Substitutions in a minibinder against a DUF4440 domain-containing protein

The binder covers a surface built mainly from β-strands, with a few loop residues, on a DUF4440 domain-containing protein from Flavobacteriaceae. Nonpolar side chains lie among polar and charged ones on this surface. The target sequence may represent one domain of the protein, and the binder is a 94-residue miniprotein.

Target: MNLNKCLALLLFISISCKQASPTVDIEKDNAAIRNVLEQSAIDWSKGDLEGYMNAYWESEELQFIGSKGVTYGWEKTLSNYKKGYPTAAHTGTLTFDIIHVDFLAKGVYSVVGKYHLDRTVGEANGIFTLLFKQIDGKWKIIVDHSE

Starting binder: MAIARPLDDDLSLLFASGGRDEDGEPKYWLRFILVDGKLHMTVIDLEKAIPYRLRLPATPEEFEKYFEEAEELAEELKDEDPEEVFRRFKEKYQ

Backbone model:
């Protein structure tokens, strides 16, 4: 005498929502990158080339791409700036026109812009593209292509 | 023409310029960035400062191929607008 078929359908729906995917705040990153460039232009305009170079990745792997090819390294790039801009008449006042800032991947952005130098030795203008990487919580230029 | 090389296993970039005028000045840049298995190709109009952008899934082997083909197309179309260089490349790969 045993009359009970208990079909217990146990639906264990375990929804684990504990894992947050890494998030990217493009607006925040955009603003931070623009601030780095703005500060670099301020430092350049004071004649502070070492301060200007704080925007750049302090590494021998830094790439600066110009009309004569690639310069490798932060120290060589700084040395070249010191040779090309030996006085305040040569550094002048630097301003940027940032055209766009593009997300490529987490911690990696591309920047396109124009620069203008107002100098007593004559104006200079150009276009650049920069590759920014977040390194130790700071945004650094790892590649500069200027013409 | 300037060309960058791979920085590490996860990031490769190449730059080139094309559409030279009588003074040898480029009319556009070609910018190629491979990151996380995606190729970001841009034709940058240097006169207007307008980027024409394309994203493709790409292996490292495909990266070099796409660069060569875009550079060849840019040379073929050197007297045309940079937008036409981009349109032709886009038609080929999308």
């Amino acid at each position: 005498m045993n009359l009970n078929k208990c079909l217990a359908l146990l639906l264990f729906i375990s929804i684990s929502c504990k894992q947050a995917s890494p998030t990217v705040d493009i607006e925040k990153d955009n603003a931070a990158i623009r601030n780095v460039l703005e500060q670099s232009a301020i430092d350049w305009s004071k004649g502070d080339l070492e301060g200007y170079m704080n925007a750049y990745w302090e590494s021998e792997e830094l790439q600066f791409i110009g009309s004569k090819g690639v310069t490798y390294g932060w120290e060589k790039t700084l040395s070249n700036y010191k040779k090309g801009y030996p006085t305040a008449a040569h550094t002048g006042t630097l301003t940027f026109d940032i055209i766009h800032v593009d997300f490529l991947a987490k911690g990696v952005y591309s920047v396109v812009g124009k620069y203008h130098l107002d100098r007593t030795v004559g104006e200079a203008n150009g276009i650049f593209t920069l590759l920014f990487k977040q390194i130790d919580g700071k945004w650094k230029i790892i590649v500069d292509h200027s013409e | 023409m300037a060309i960058a090389r791979p920085l590490d296993d996860d990031l490769s970039l190449l730059f080139a310029s094309g559409g030279r005028d009588e003074d040898g000045e480029p009319k556009y840049w070609l910018r190629f960035i491979l990151v996380d298995g995606k190729l970001h190709m841009t034709v940058i109009d240097l006169e207007k400062a307008i980027p024409y952008r394309l994203r493709l899934p790409a292996t490292p082997e495909e990266f070099e191929k796409y660069f060569e083909e875009a550079e060849e197309l840019a040379e073929e179309l050197k007297d045309e607008d940079p937008e036409e260089v981009f349109r032709r490349f886009k038609e080929k790969y999308q």

Nothing here is measured: every structure and every effect on binding is a prediction. All substitutions are in the binder, and each mutant is made from and compared with the running best, initially the starting design.

1. L14A is predicted to bind more tightly and becomes the running best. Neither leucine nor alanine at this first-strand position keeps a stable contact with the target, but the pose shifts. Binder R31 gains a hydrogen bond to the backbone of target L130, and binder A49 and R53 settle against target K114 and H100, respectively. The benefit thus appears indirect, perhaps from a change in how the binder sits.

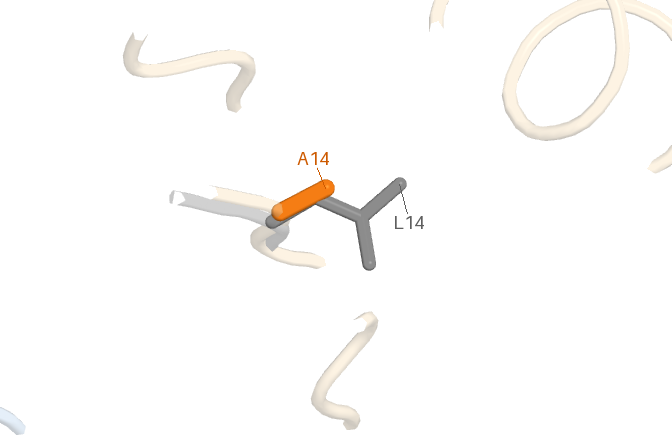
L14A, with the old side chain in gray and the new one in orange; target residues, blue in the close-ups, are too distant to be drawn here. Only one of the repeated predictions is pictured each time, with dashes for its possible hydrogen bonds; the description keeps to bonds found in a majority of the models.

2. R31L, in the second strand, ranks lower. The arginine hydrogen-bonds to target S110 and T129 and to the backbone of L130, while also packing against T129. Leucine retains only that packing. A purely nonpolar side chain probably leaves this polar patch without a partner, and a new bond from binder H40 to the backbone of target L104 does not compensate.

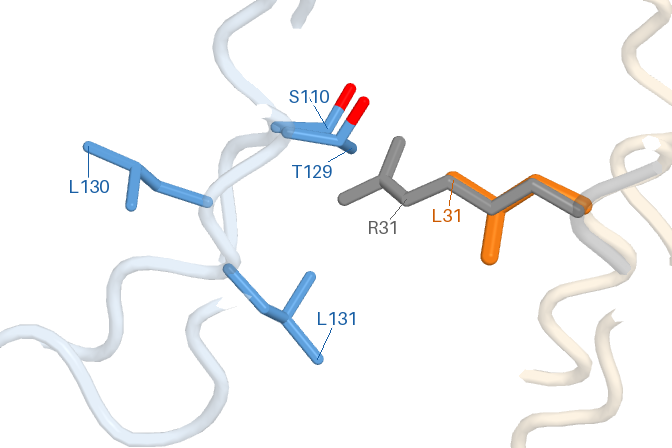
R31L with target S110, T129, L130 and L131.

3. For V35L, also in the second strand, the predicted effect is negative. Leucine keeps the valine's contacts with target L104 and A105 and extends to V108, but binder R31 loses its hydrogen bonds to target T129 and L130. The longer side chain may gain its extra packing by disturbing the fit further along the strand.

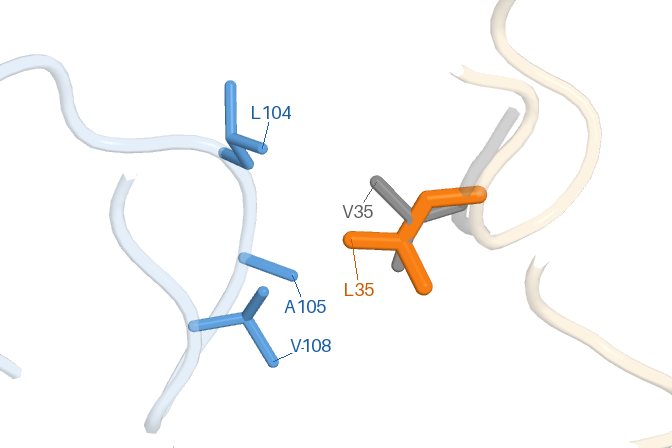
V35L with target L104, A105 and V108.

4. R53Q leaves predicted binding about the same and is not adopted. In the fourth strand, the arginine lies against target H100 and D102 and forms a salt bridge with D102. Glutamine replaces these contacts with a hydrogen bond to D102, while binder R31 loses its bond to the target L130 backbone. A neutral hydrogen-bond donor seems an adequate partner for the carboxylate in this design.

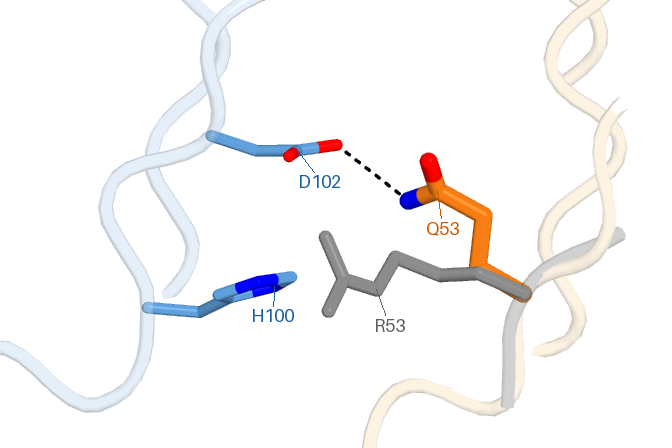
R53Q with target H100 and D102.

5. D10E/R31H ranks higher, and both substitutions are carried forward. Binder position 10, in a loop, has no lasting target contact with either acid. Histidine at 31 gives up the arginine's hydrogen bonds to target S110, T129 and L130, but still packs against T129 and now both touches and hydrogen-bonds to target H145. Unlike leucine, it can offer a polar partner, which may suit this site.

The surrounding contacts also change. Binder H40 bonds to the backbone of target L104, binder R53 packs against L104, and binder I44 moves from target V112 to T129. Binder W29 and A49 lose contact with target F128 and K114, respectively. Because the substitutions arrive together, neither can be given the credit.

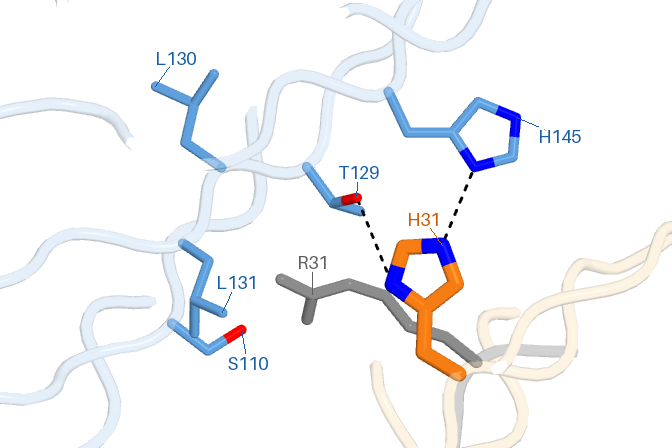
R31H with target S110, T129, L130, L131 and H145.

6. A49K is predicted to bind far more weakly. The fourth-strand alanine only grazes target I99, H100, V112, K114 and I127. Lysine packs against I99, forms a salt bridge with target D97 and bonds through its backbone to H100, but it also brings a positive charge close to target K114. Binder W29, H31 and I44 lose their packing against target S146, H145 and T129, respectively, although W29 and I44 find other contacts. Charge repulsion and the accompanying rearrangement plausibly outweigh the new salt bridge.

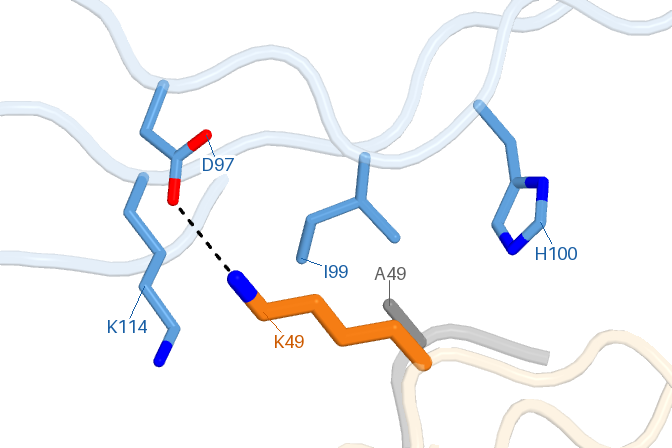
A49K, with the old binder laid onto the new pose, beside target D97, I99, H100 and K114.

7. V35R ranks far lower. Arginine still touches target A105 but loses the valine's packing against L104, while binder W29 and A49 pick up contacts with target F128 and I99. A long, charged side chain seems poorly suited to this small nonpolar patch. Together with V35L, the result suggests that compactness matters here.

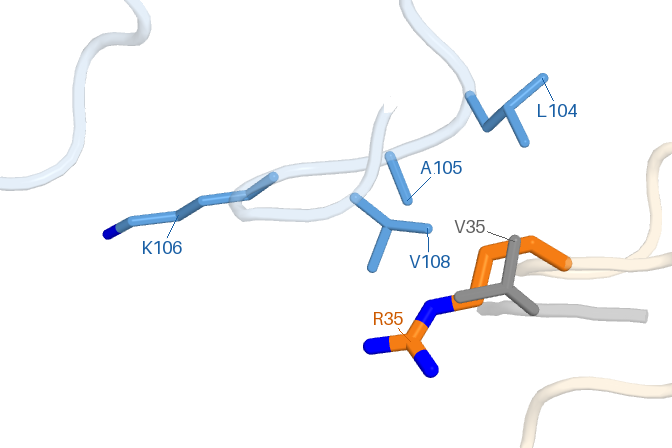
V35R with target L104, A105, K106 and V108.

8. L7M/R53A is predicted to weaken binding. In a loop near the binder's N terminus, L7 rests against target Q63 and V143, whereas methionine finds no stable contact. Alanine at 53 loses both the salt bridge with target D102 and the packing against L104. Binder W29 gains contacts with target F128 and H145, and binder A49 with target K114, but these do not make up the difference. Either substitution, or both, could be responsible.

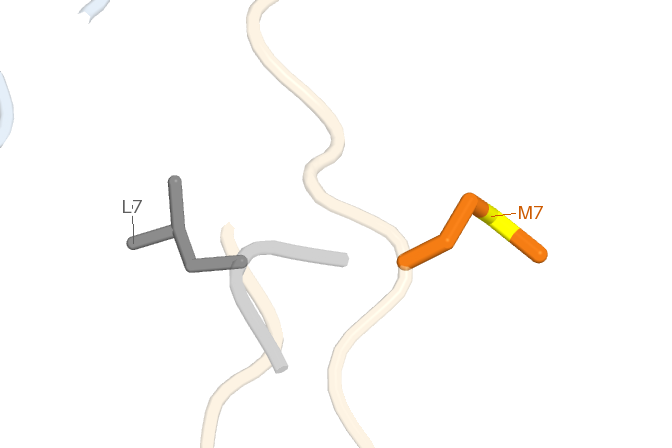
L7M, with the old binder laid onto the new pose and no target residue near enough to be drawn.

9. With E25N, the predicted effect is neutral, and the running best stands. Neither residue at this loop position engages the target consistently, which may explain why removing the charge matters little.

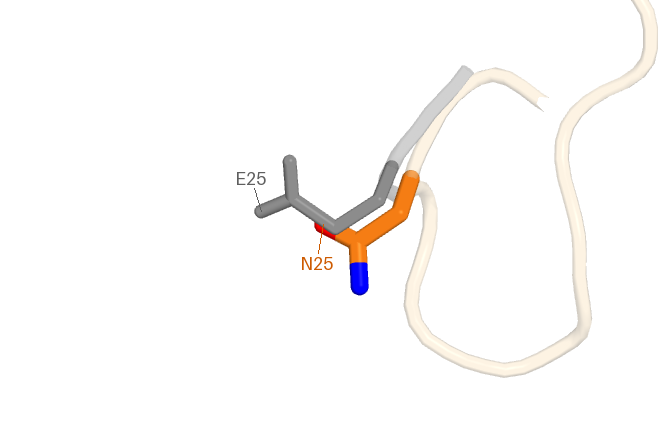
E25N, with no target residue within drawing distance.

10. R5A ranks about level with the running best and is not retained. The loop arginine packs against target Y72, while alanine only brushes Y72 and Q63. This side-chain contact therefore appears to contribute little.

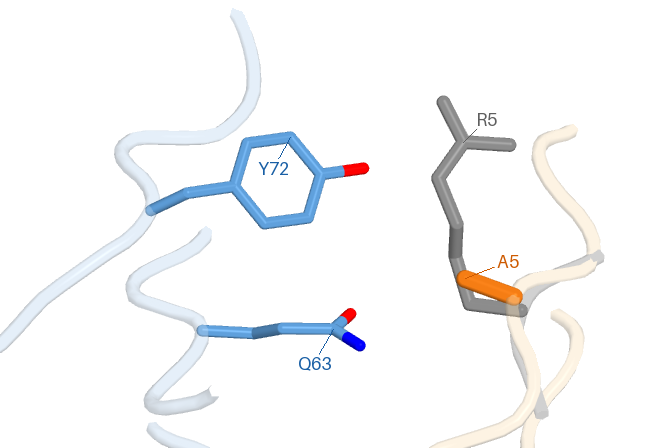
R5A with target Q63 and Y72.

11. The I33M mutant is predicted to bind more weakly. Both side chains pack against target L104 from the second strand, but with methionine present, binder V35 shifts from L104 to target V108. The β-branched isoleucine may hold this nonpolar cluster together better than a flexible, unbranched chain does.

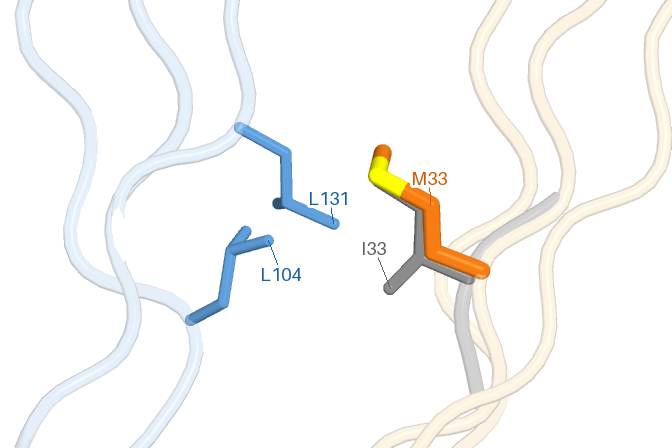
I33M with target L104 and L131.

12. E47R has a negative predicted effect. Both residues at this loop position make only marginal contact with target K114, and binder R53 exchanges its packing against target L104 for packing against D102. Reversing the charge near a lysine could be unfavorable, but the contacts offer no clear explanation.

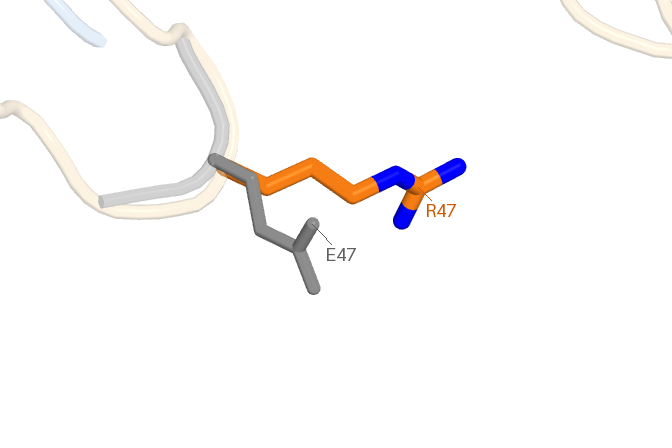
E47R, with no target residue close enough to be shown.

13. A49L makes little difference to predicted binding, so alanine stays. Leucine packs against target I99, V112, K114 and I127, which alanine scarcely reaches, and its backbone bonds to target H100. Meanwhile, binder V35 loses contact with target L104. The site evidently accepts a larger uncharged residue more readily than lysine, but filling it brings no net gain.

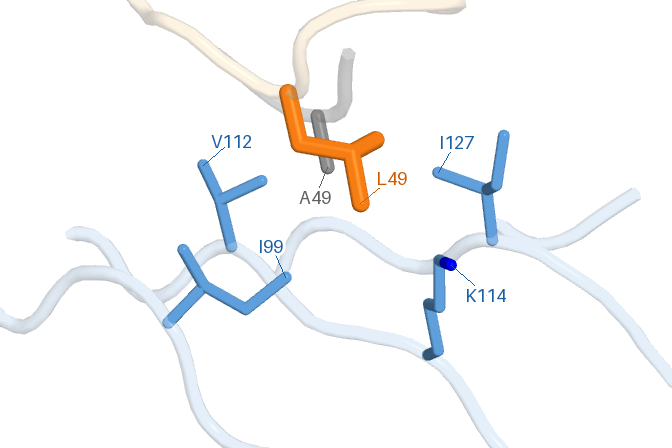
A49L with target I99, V112, K114 and I127.

14. W29R is predicted to strengthen binding and joins the running best. The second-strand tryptophan lies across target I127, T129, H145, S146 and E147. Arginine keeps the packing against T129, H145 and S146, and adds hydrogen bonds to T129 and to the backbones of I127, H145 and E147. Its guanidinium group probably satisfies exposed acceptors that the tryptophan merely covers.

Nearby, binder S17 gains hydrogen bonds to target H145 and the E147 backbone, and binder R20 forms a salt bridge with E147. This polar network around the target's C terminus appears to outweigh the lost contact between binder L13 and target V143.

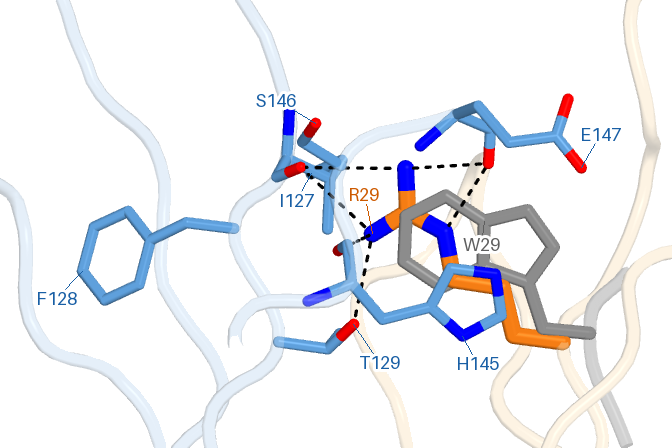
W29R with target I127, F128, T129, H145, S146 and E147.

15. D36M/R53K ranks lower. Binder position 36, in a loop, only skims target A105 with either residue. In the running best, R53 packs against target D102 and L104, forms a salt bridge with D102 and hydrogen-bonds to S110; lysine preserves only the D102 contacts. Also lost are the bond from binder S17 to the target E147 backbone, the packing of binder R29 against target T129, and the backbone bond from binder A49 to target H100. The changes at 53 suggest a cause, but this mutant cannot separate the substitutions.

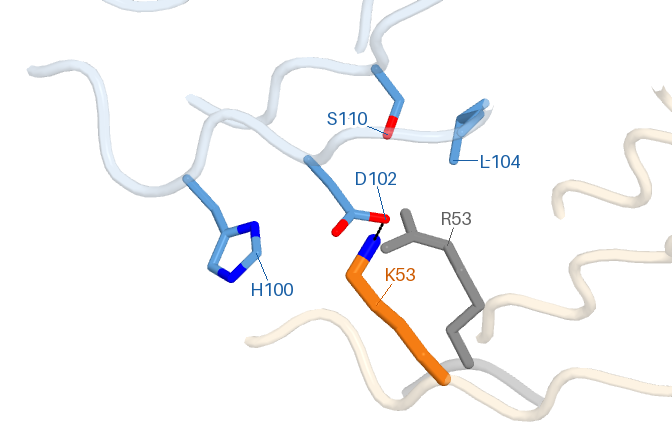
R53K with target H100, D102, L104 and S110.

16. For R55N, the prediction is weaker binding. The fourth-strand arginine is at the edge of contact with target F103, and asparagine has no persistent contact. The backbone bond between binder A49 and target H100 disappears, hinting at an effect on the strand's placement, but the direct contacts do not account for the result.

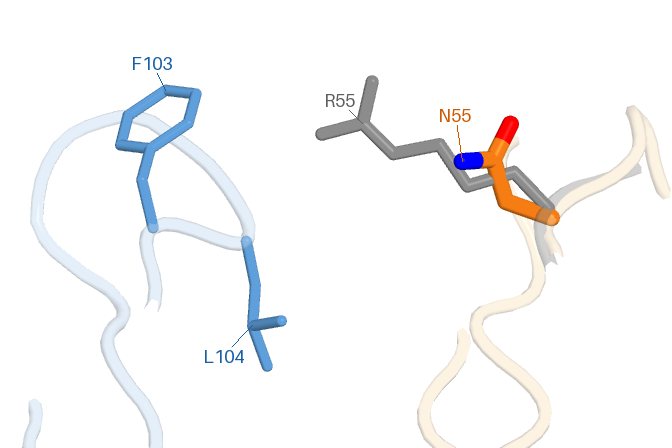
R55N with target F103 and L104.

17. R29S/A49W has a strongly negative predicted effect. Serine at 29 keeps none of the arginine's hydrogen bonds or packing. Tryptophan at 49 retains the backbone bond to target H100 and spreads over I99, V112, G113, K114 and I127. Elsewhere, binder S17 loses its bond to target H145, binder L7 leaves target W57, and binder F15 moves from target I65 to T129. Loss of the R29 network is a plausible cause, although the tryptophan's bulk may also contribute.

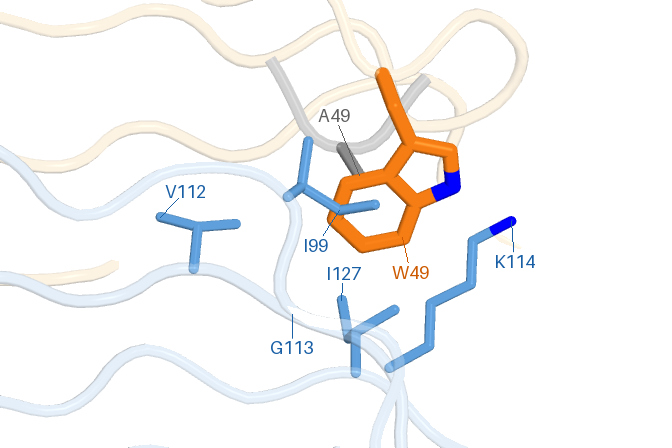
A49W with target I99, V112, G113, K114 and I127.

18. R53K alone is predicted to bind more weakly. Lysine again keeps the salt bridge and packing with target D102 but loses L104 and S110. Binder R29 no longer packs against target T129, and binder A49 loses its backbone bond to target H100, though binder H31 and A49 gain contacts with target T129 and K114. R53K is thus sufficient for a decline without D36M. Since glutamine is tolerated in an earlier design, charge seems less important here than the geometry of the polar group.

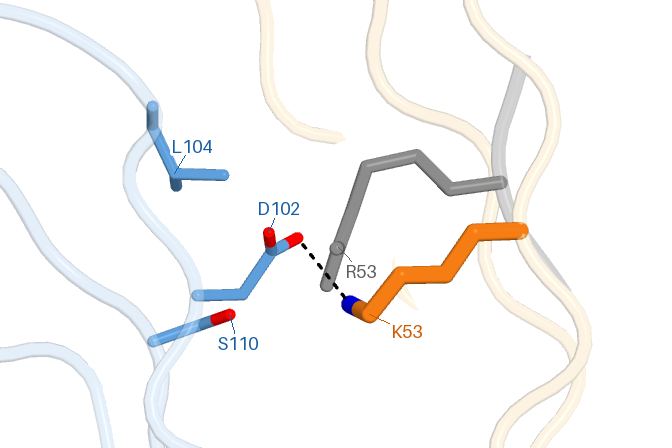
R53K with target D102, L104 and S110.

The overall best is mutant 14, which carries D10E/L14A/W29R/R31H. It ranks far higher than the starting design, and its interface is predicted with confidence.

Final binder: MAIARPLDDELSLAFASGGRDEDGEPKYRLHFILVDGKLHMTVIDLEKAIPYRLRLPATPEEFEKYFEEAEELAEELKDEDPEEVFRRFKEKYQ

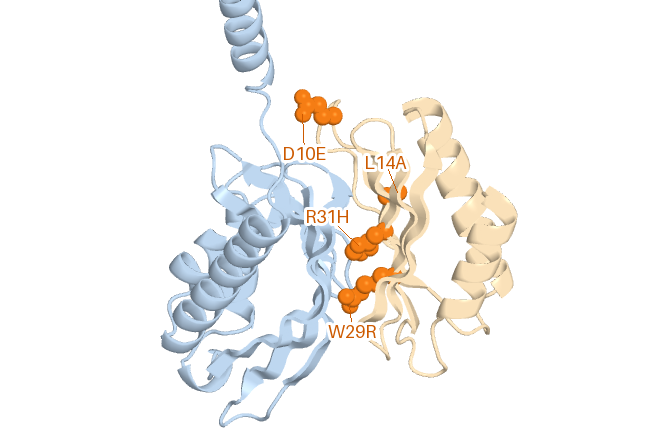
The final complex, with the target in pale blue, the binder in pale orange and the side chains that differ from the start as orange spheres.

Against this target, the predictions favor hydrogen-bonding side chains facing T129 and the C-terminal H145 to E147. Binder R29 is central, supported by S17, R20 and a polar residue at 31, where the best design has histidine. On the nonpolar patch at target L104 and A105, they favor the β-branched binder residues I33 and V35. Binder position 53 calls for a polar partner for target D102, and in the final design arginine also reaches L104 and S110. Binder L7, L13 and F15 add nonpolar packing against target W57, L131 and V143, among others, although their individual contributions are not isolated.

The predictions disfavor longer side chains at binder position 35, methionine at 33, leucine at 31, lysine at 53, and positive charge at 47 or 49 near target K114. Extra packing at 49 brings no predicted advantage. Positions with little or no target contact still deserve care, since the predictions prefer alanine to leucine at 14 and arginine to asparagine at 55.